The surface covered by this 72-residue minibinder was a largely helical, hydrophobic face, edged with acidic side chains and a loop, on a Rhizoctonia solani protein annotated as proto-oncogene tyrosine-protein kinase ROS. All structures and outcomes here were computed, and none was tested experimentally.

Target sequence: MDQSIRWAAPELLEGREAPTDKGDIYSLGMTILEVLTGSQPYAGIDALTALENIISGKLPERPEKYLPSGSKPADLLWSLLNDCWAYDPQQRPAAAKVQDKLGSLVAKFTQEFSAGV

Starting binder: LLSKKRLKKLKKAKKKLGLSDDLFDIIVDLLEGFQVEFIDGGKEESKKEWLKADKKRKKRRKKRRKKRKKKQ

The two are predicted to dock like this:
């Protein structure tokens, strides 16, 4: 069994499509989640259940320790990750849009951290 | 800042997904920002270190864009 299942878009796992840029956007979102939390997507869930979740469109739980609800930058990142994980590949943002949104979040940290004089 | 383990994972993903240097740098800045804010408790020394790293990455992006124009 390929260890990359948890990062793969549903259309790839079902064999409906060859790898595409939109499938890569889905995988990027899972990578960001992994690096942020230090754990694979669907941590604590066995491989078969994780596969079922991906195929049915059930997304990972929001990691509240790392992305606390009510924090504007955390809410915005979580919203972007959910966009990257849209079940329909055409609903996922292009790489340039992802870059723009992430850049705006970085700018918010720059503004916040500079203001903490 | 990101641990060496987490940075290594992100570099591996950069190769697998073909991420541009610009997008990669932005992702590192973002994840380090979340660590400073929510894991390190927003300590002033961590914020200063993050601001310094952010400036370095922005300068690298600007230099890369100039290099691409020259080579074309």
């Amino acid at each position: 069994m390929d260890q990359s299942i948890r990062w793969a878009a549903p259309e790839l796992l079902e064999g409906r499509e060859a790898p595409t840029d939109k499938g890569d956007i889905y995988s990027l979102g899972m990578t960001i989640l992994e690096v942020l939390t230090g754990s694979q997507p669907y941590a604590g869930i066995d491989a078969l259940t994780a596969l079922e979740n991906i195929i049915s469109g059930k997304l990972p739980e929001r990691p509240e320790k790392y992305l606390p609800s009510g924090s504007k930058p955390a809410d915005l990142l979580w919203s972007l990750l959910n966009d990257c994980w849209a079940y329909d590949p055409q609903q996922r943002p292009a790489a340039a849009k992802v870059q723009d949104k992430l850049g705006s979040l970085v700018a918010k940290f720059t503004q916040e951290f500079s203001a903490g004089v | 800042l990101l641990s060496k383990k987490r940075l290594k994972k992100l570099k591996k993903a950069k190769k697998k997904l073909g991420l541009s240097d610009d997008l990669f740098d932005i992702i590192v800045d973002l994840l380090e920002g979340f660590q400073v804010e929510f894991i390190d408790g927003g300590k002033e020394e961590s914020k200063k270190e993050w601001l310094k790293a952010d400036k370095k990455r922005k300068k690298r992006r600007k230099k890369r864009r100039k290099k691409r124009k020259k080579k074309q």

The binder's first helix lay along the target from Asp24 to Val35. Its second crossed the target's hydrophobic patch around Leu36, Leu77, Leu102 and Phe109, and its third covered Thr110 and Phe113. Each round began from the parent sequence, the best design up to that point.

In round 1, under Lys9 to Arg, the predicted interface became neither stronger nor weaker. Either side chain reached from the first helix to form a salt bridge with target Glu34. Binder Arg6 gained a hydrogen bond to the backbone of target Val35, but the replacement was not kept.

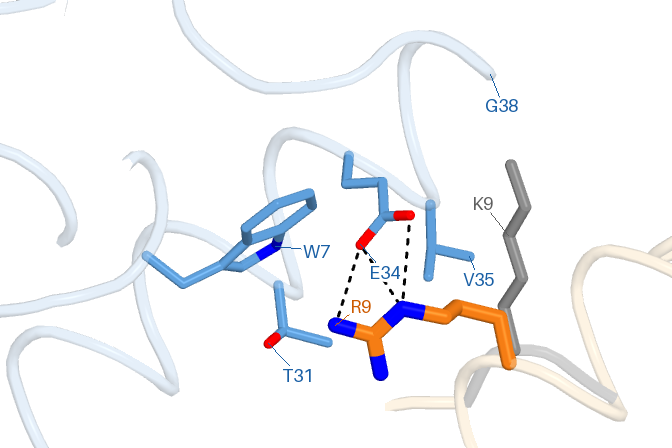
Lys9 to Arg near target Glu34 and Val35, with the old side chain gray, the new one orange and target residues blue. Here and below, any dashes link polar atoms that lie close in one sampled model; a bond that most other predictions lack is treated as absent in the text.

With Lys9 to Gly and Ile39 to Met in round 2, modelled binding appeared diminished, and both were discarded. Glycine gave up the salt bridge to target Glu34, while methionine, in the second helix, kept target Tyr66 and added Lys65. The lost charge pair and glycine's poor helix propensity were plausible causes, though neither replacement was isolated.

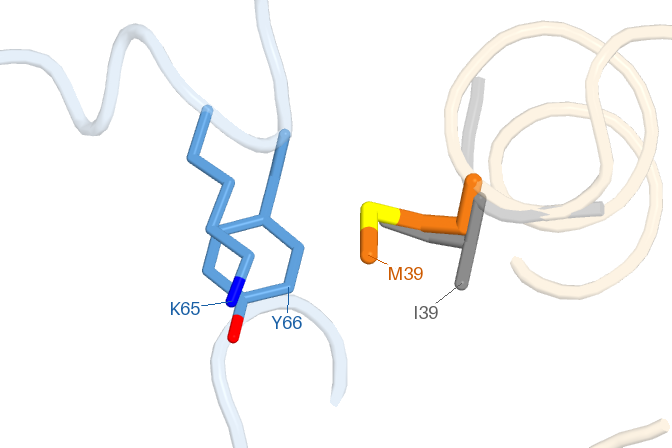
Ile39 to Met beside target Lys65 and Tyr66.

Adding Ile27 to Arg and Leu30 to Ile in round 3 was expected to make binding far weaker, and the pair was dropped. Both original second-helix residues had touched target Leu102, and Leu30 also met Leu77, Leu105 and Val106. The variant could not be placed reliably, so the cost of burying arginine there remained a conjecture.

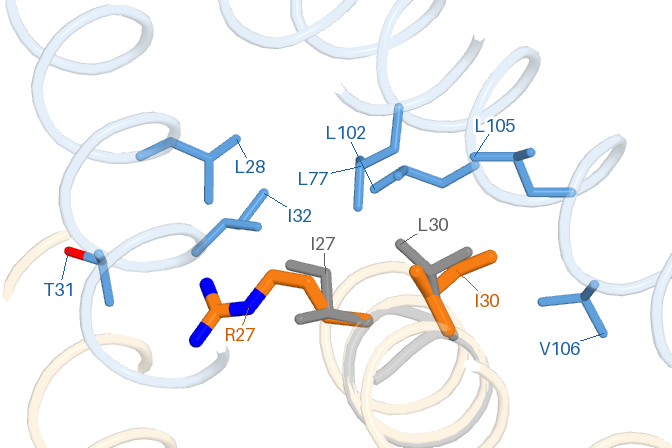
Ile27 to Arg and Leu30 to Ile among target Ile32, Leu77, Leu102 and Leu105.

Under Lys9 to Arg and Asp54 to Asn, in round 4, the computed interface became stronger, and both entered the parent sequence. Arg9 behaved as before, and Asn54, in the third helix, preserved aspartate's hydrogen bond to target Thr110. Since Arg9 alone had made no difference, Asn54 seemed responsible, by itself or with Arg9. A neutral amide may have been cheaper to withdraw from water.

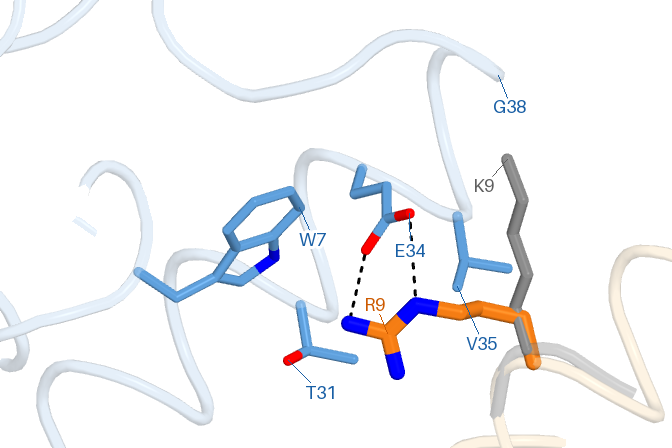
Lys9 to Arg with target Thr31, Glu34 and Val35.

In the presence of Ile27 to Leu, predicted binding in round 5 appeared unaffected. Isoleucine had only grazed target Leu28, Ile32 and Leu102, whereas leucine settled against the latter two. The closer fit brought no evident benefit, and Ile27 stayed.

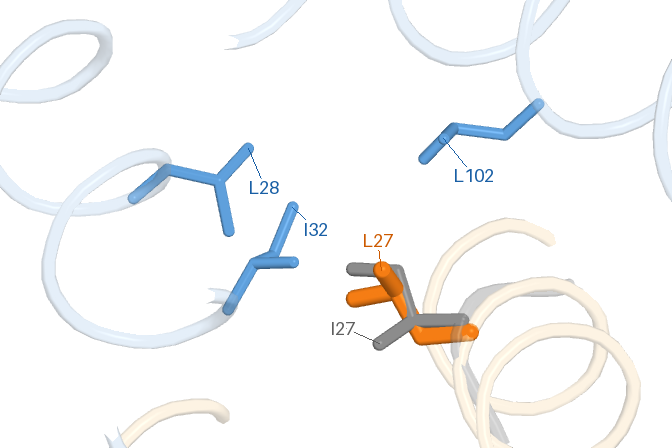
Ile27 to Leu facing target Leu28, Ile32 and Leu102.

Round 6 introduced Ile27 to Val, which was expected to leave binding no different and was not retained. The shorter side chain still brushed target Ile32 and Leu102, suggesting that the site tolerated aliphatic residues of several shapes.

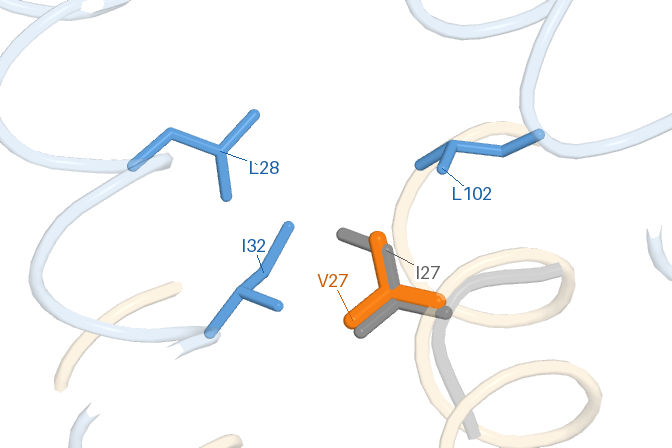
Ile27 to Val facing target Leu28, Ile32 and Leu102.

With Arg6 to Lys and Leu30 to Val in round 7, the modelled interface grew stronger, and both were carried forward. In the first helix, Lys6 kept the hydrogen bond to the backbone of target Val35 and added one to that of Leu36. Val30 rested on target Leu102 and Leu105, where the parent's leucine had met Leu77, Leu105 and Val106. Either the extra bond or an easier fit could have helped.

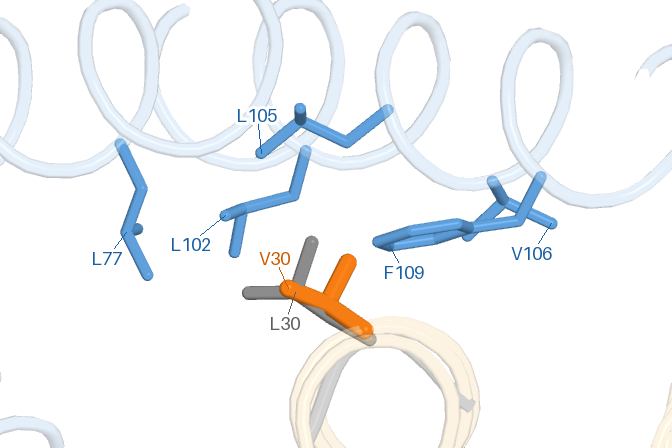
Leu30 to Val amid target Leu77, Leu102, Leu105 and Val106.

After Lys6 to Trp in round 8, computed binding appeared unchanged, so lysine remained. Tryptophan lost the backbone hydrogen bonds but spread across target Glu34, Val35 and Gly38, and that broader contact perhaps compensated.

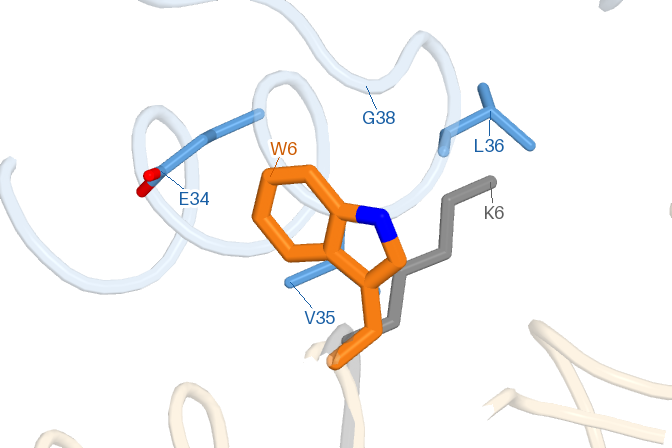
Lys6 to Trp beside target Glu34, Val35, Leu36 and Gly38.

Introducing Ala13 to Gln and Leu19 to Arg in round 9 was predicted to weaken binding greatly, and neither was kept. Ala13, in the first helix, had rested on target Thr31; glutamine also reached Ser27 and Leu28 and hydrogen-bonded to the Asp24 backbone. In the following loop, Arg19 left target Leu28 for Ala95 and a hydrogen bond to Gln99. Binder Lys6 also lost its bond to target Leu36. Crowding, or the loss of leucine's hydrophobic cover, may have outweighed the new polar contacts.

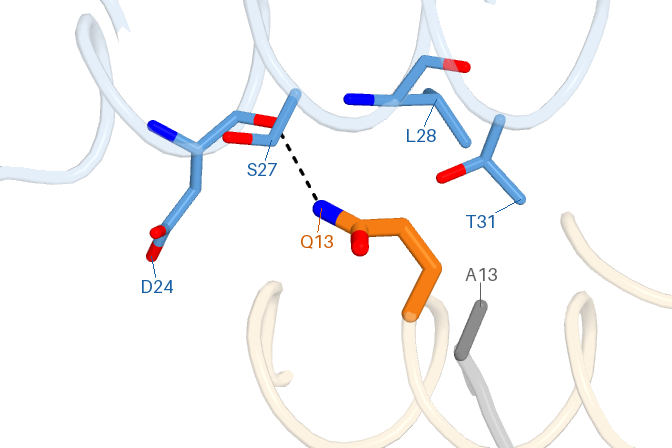
Ala13 to Gln against target Asp24, Ser27, Leu28 and Thr31.

Under Asp29 to Val and Phe34 to Val, both in the second helix, the predicted interface in round 10 was about as strong as before, and the parent sequence stood. Position 29 stayed on target Val106. Val34 held target Leu36, Leu67 and Phe109 but lost the ring's reach to Pro73, Ala74, Leu77 and Leu105. Either those contacts were dispensable or Val29 offset their loss.

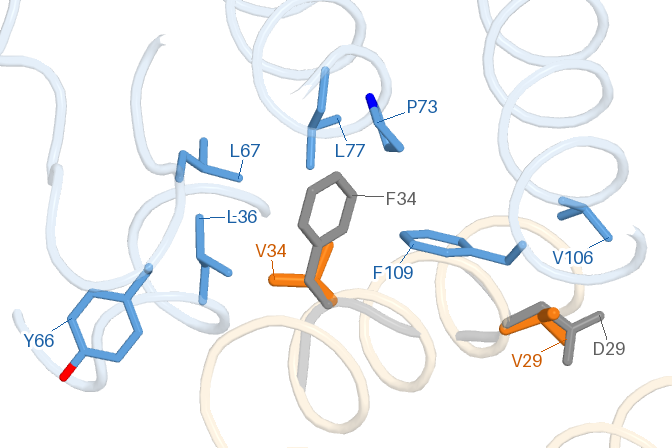
Asp29 to Val and Phe34 to Val with target Leu36, Leu67, Val106 and Phe109.

With Leu10 to Ser and Leu23 to Gln in round 11, modelled binding appeared reduced, and both leucines stayed. Leu10, in the first helix, had skimmed target Thr31 and Val35, and serine skimmed only Val35. In the second helix, Gln23 loosened the contact with target Gln99. Binder Lys6, Leu17 and Ile27 lost contacts too, so the leucines may have helped seat their helices.

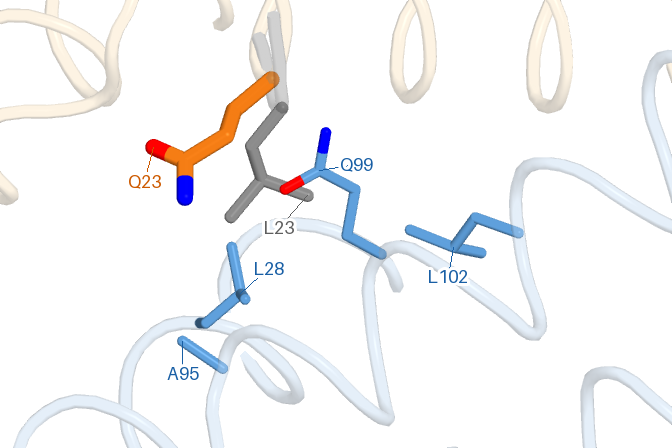
Leu23 to Gln near target Leu28, Ala95, Gln99 and Leu102.

Adding Val30 to Trp and Ile39 to Gln in round 12 was expected to make binding much weaker, and both were rejected. Tryptophan extended beyond target Leu102 and Leu105 to Leu77, Val106 and Phe109, while binder Phe34 lost target Leu77. Gln39 only brushed target Leu36 and Tyr66, the latter having been isoleucine's packing partner. The indole probably overfilled its site, although glutamine may have shared the blame.

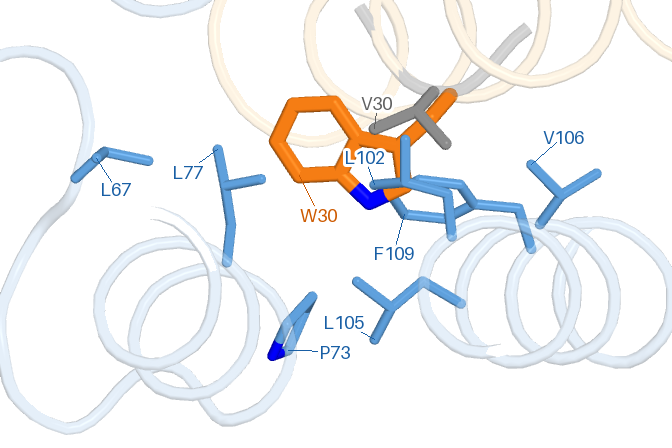
Val30 to Trp among target Leu77, Leu102, Leu105, Val106 and Phe109.

In round 13, under Asp29 to Ser, the computed interface strengthened, and serine joined the parent sequence. Both residues lay against target Val106, so the contacts did not explain the gain. Removing a carboxylate from beside a hydrophobic side chain may have helped, in which case Val34 could have masked a similar benefit in round 10.

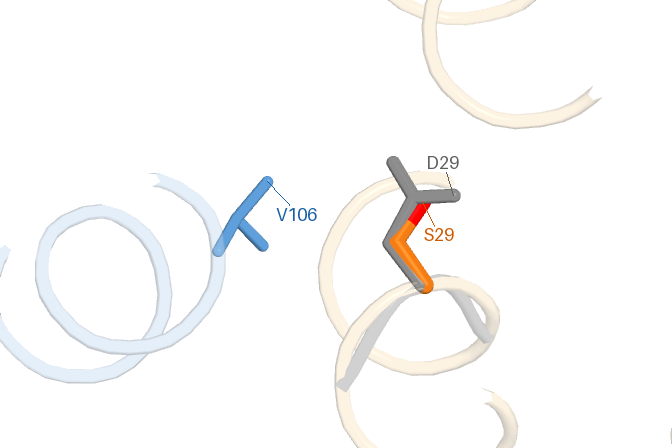
Asp29 to Ser beside target Val106.

In the presence of Leu10 to Val and Leu23 to Lys, predicted binding in round 14 appeared diminished, and the pair was set aside. The positions still met target Val35 and Gln99, respectively, but binder Ile27 lost target Leu28, as in round 11. This again hinted that one or both leucines supported neighbouring packing.

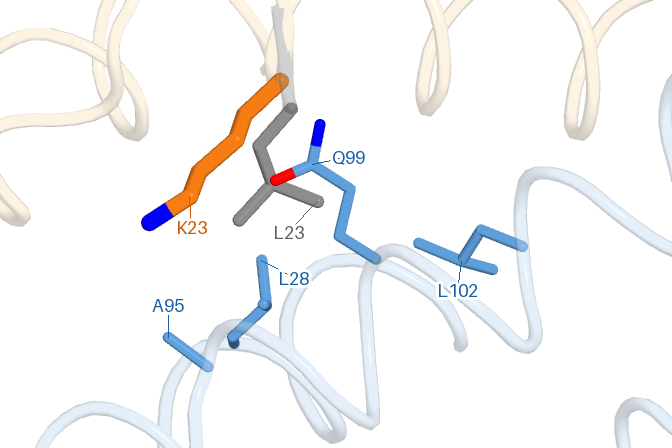
Leu23 to Lys near target Leu28, Ala95, Gln99 and Leu102.

Gly33 to Ile, in round 15, was expected to make no real difference to binding and was not adopted. This second-helix glycine had scarcely reached target Phe109 and Phe113. Isoleucine leaned on Phe109, but binder Phe34 lost that same partner, so the exchange may have been even. A new hydrogen bond from binder Lys47 to the backbone of target Val117 did not tip the balance.

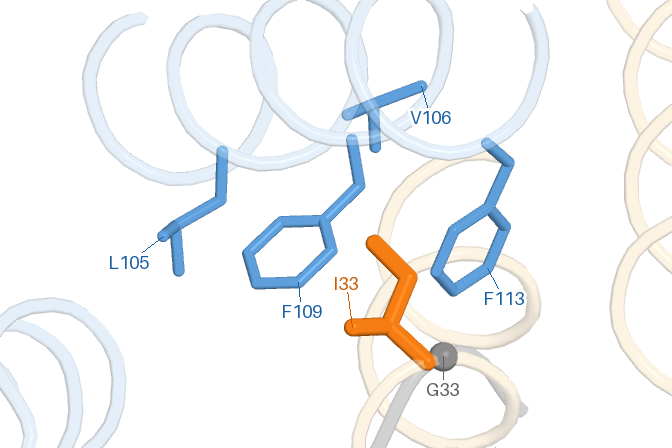
Gly33 to Ile with target Phe109 and Phe113.

Under Ile26 to Val and Glu37 to Ala in round 16, the modelled interface neither gained nor lost strength, leaving the parent sequence in place. On the second helix, Val26 kept target Leu102 but lost Gln99. Ala37 stayed on target Phe113 and removed a negative charge near Glu112. The effects could have been small or could have cancelled.

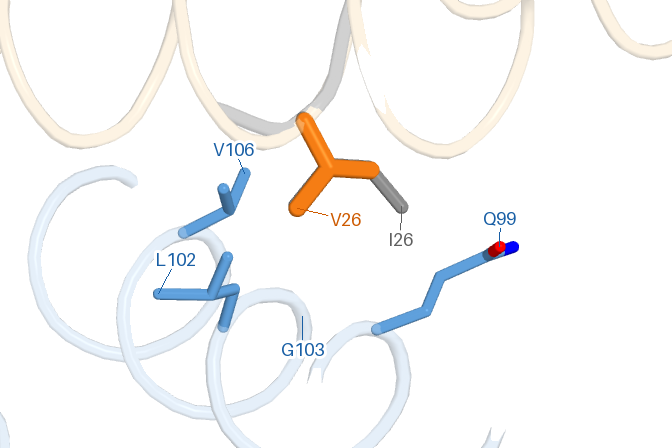
Ile26 to Val beside target Gln99 and Leu102.

With Phe38 to Asn in round 17, computed binding appeared unaffected, and phenylalanine stayed. Its ring had reached from the second helix to Pro68 and Ser71 in the target's loop. Asparagine kept Pro68 and hydrogen-bonded to the Tyr66 backbone, apparently a fair trade, although binder Phe34 lost target Leu36.

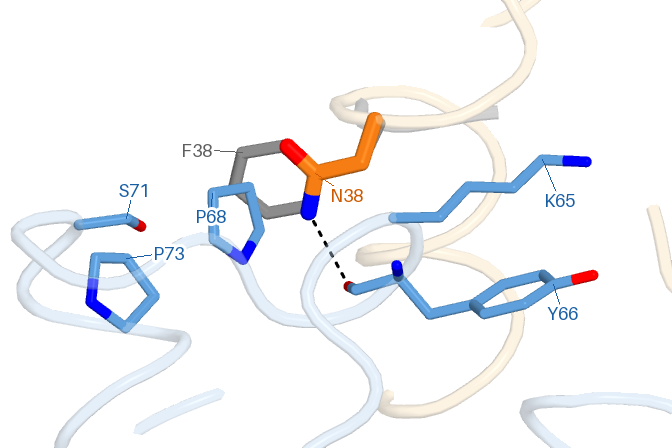
Phe38 to Asn against target Tyr66, Pro68 and Ser71.

The best design was the one from round 13, predicted to bind far better than the start. It carried Arg6 to Lys, Lys9 to Arg, Asp29 to Ser, Leu30 to Val and Asp54 to Asn.

Final binder: LLSKKKLKRLKKAKKKLGLSDDLFDIIVSVLEGFQVEFIDGGKEESKKEWLKANKKRKKRRKKRRKKRKKKQ

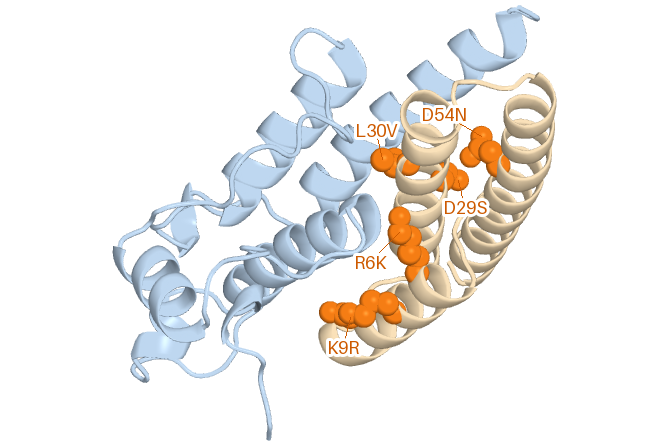
The final complex, with the target pale blue, the binder pale orange and side chains that differ from the start as orange spheres.

Taken together, the predictions favored a hydrophobic centre of moderate bulk: an aliphatic residue at binder position 27, a compact valine at 30 against target Leu102 and Leu105, and leucines retained at 10, 19 and 23. Binder Leu17, Leu31 and Trp50 also carried hydrophobic contacts, the last across target Val106, Phe109 and Phe113, but were never varied. Binder Phe34 contacted the target broadly, though valine was tolerated there alongside Val29.

Around that centre, the models favored Lys6 bonding to the target backbone, a basic residue at 9 opposite target Glu34, and neutral Ser29 and Asn54 in place of aspartates. Binder positions 26, 33, 37 and 38 accepted the alternatives tried. The things to avoid, all inferred from paired replacements, were glycine at 9, extra bulk at 13 or 30, and polar or charged side chains at 10, 19, 23 or 27.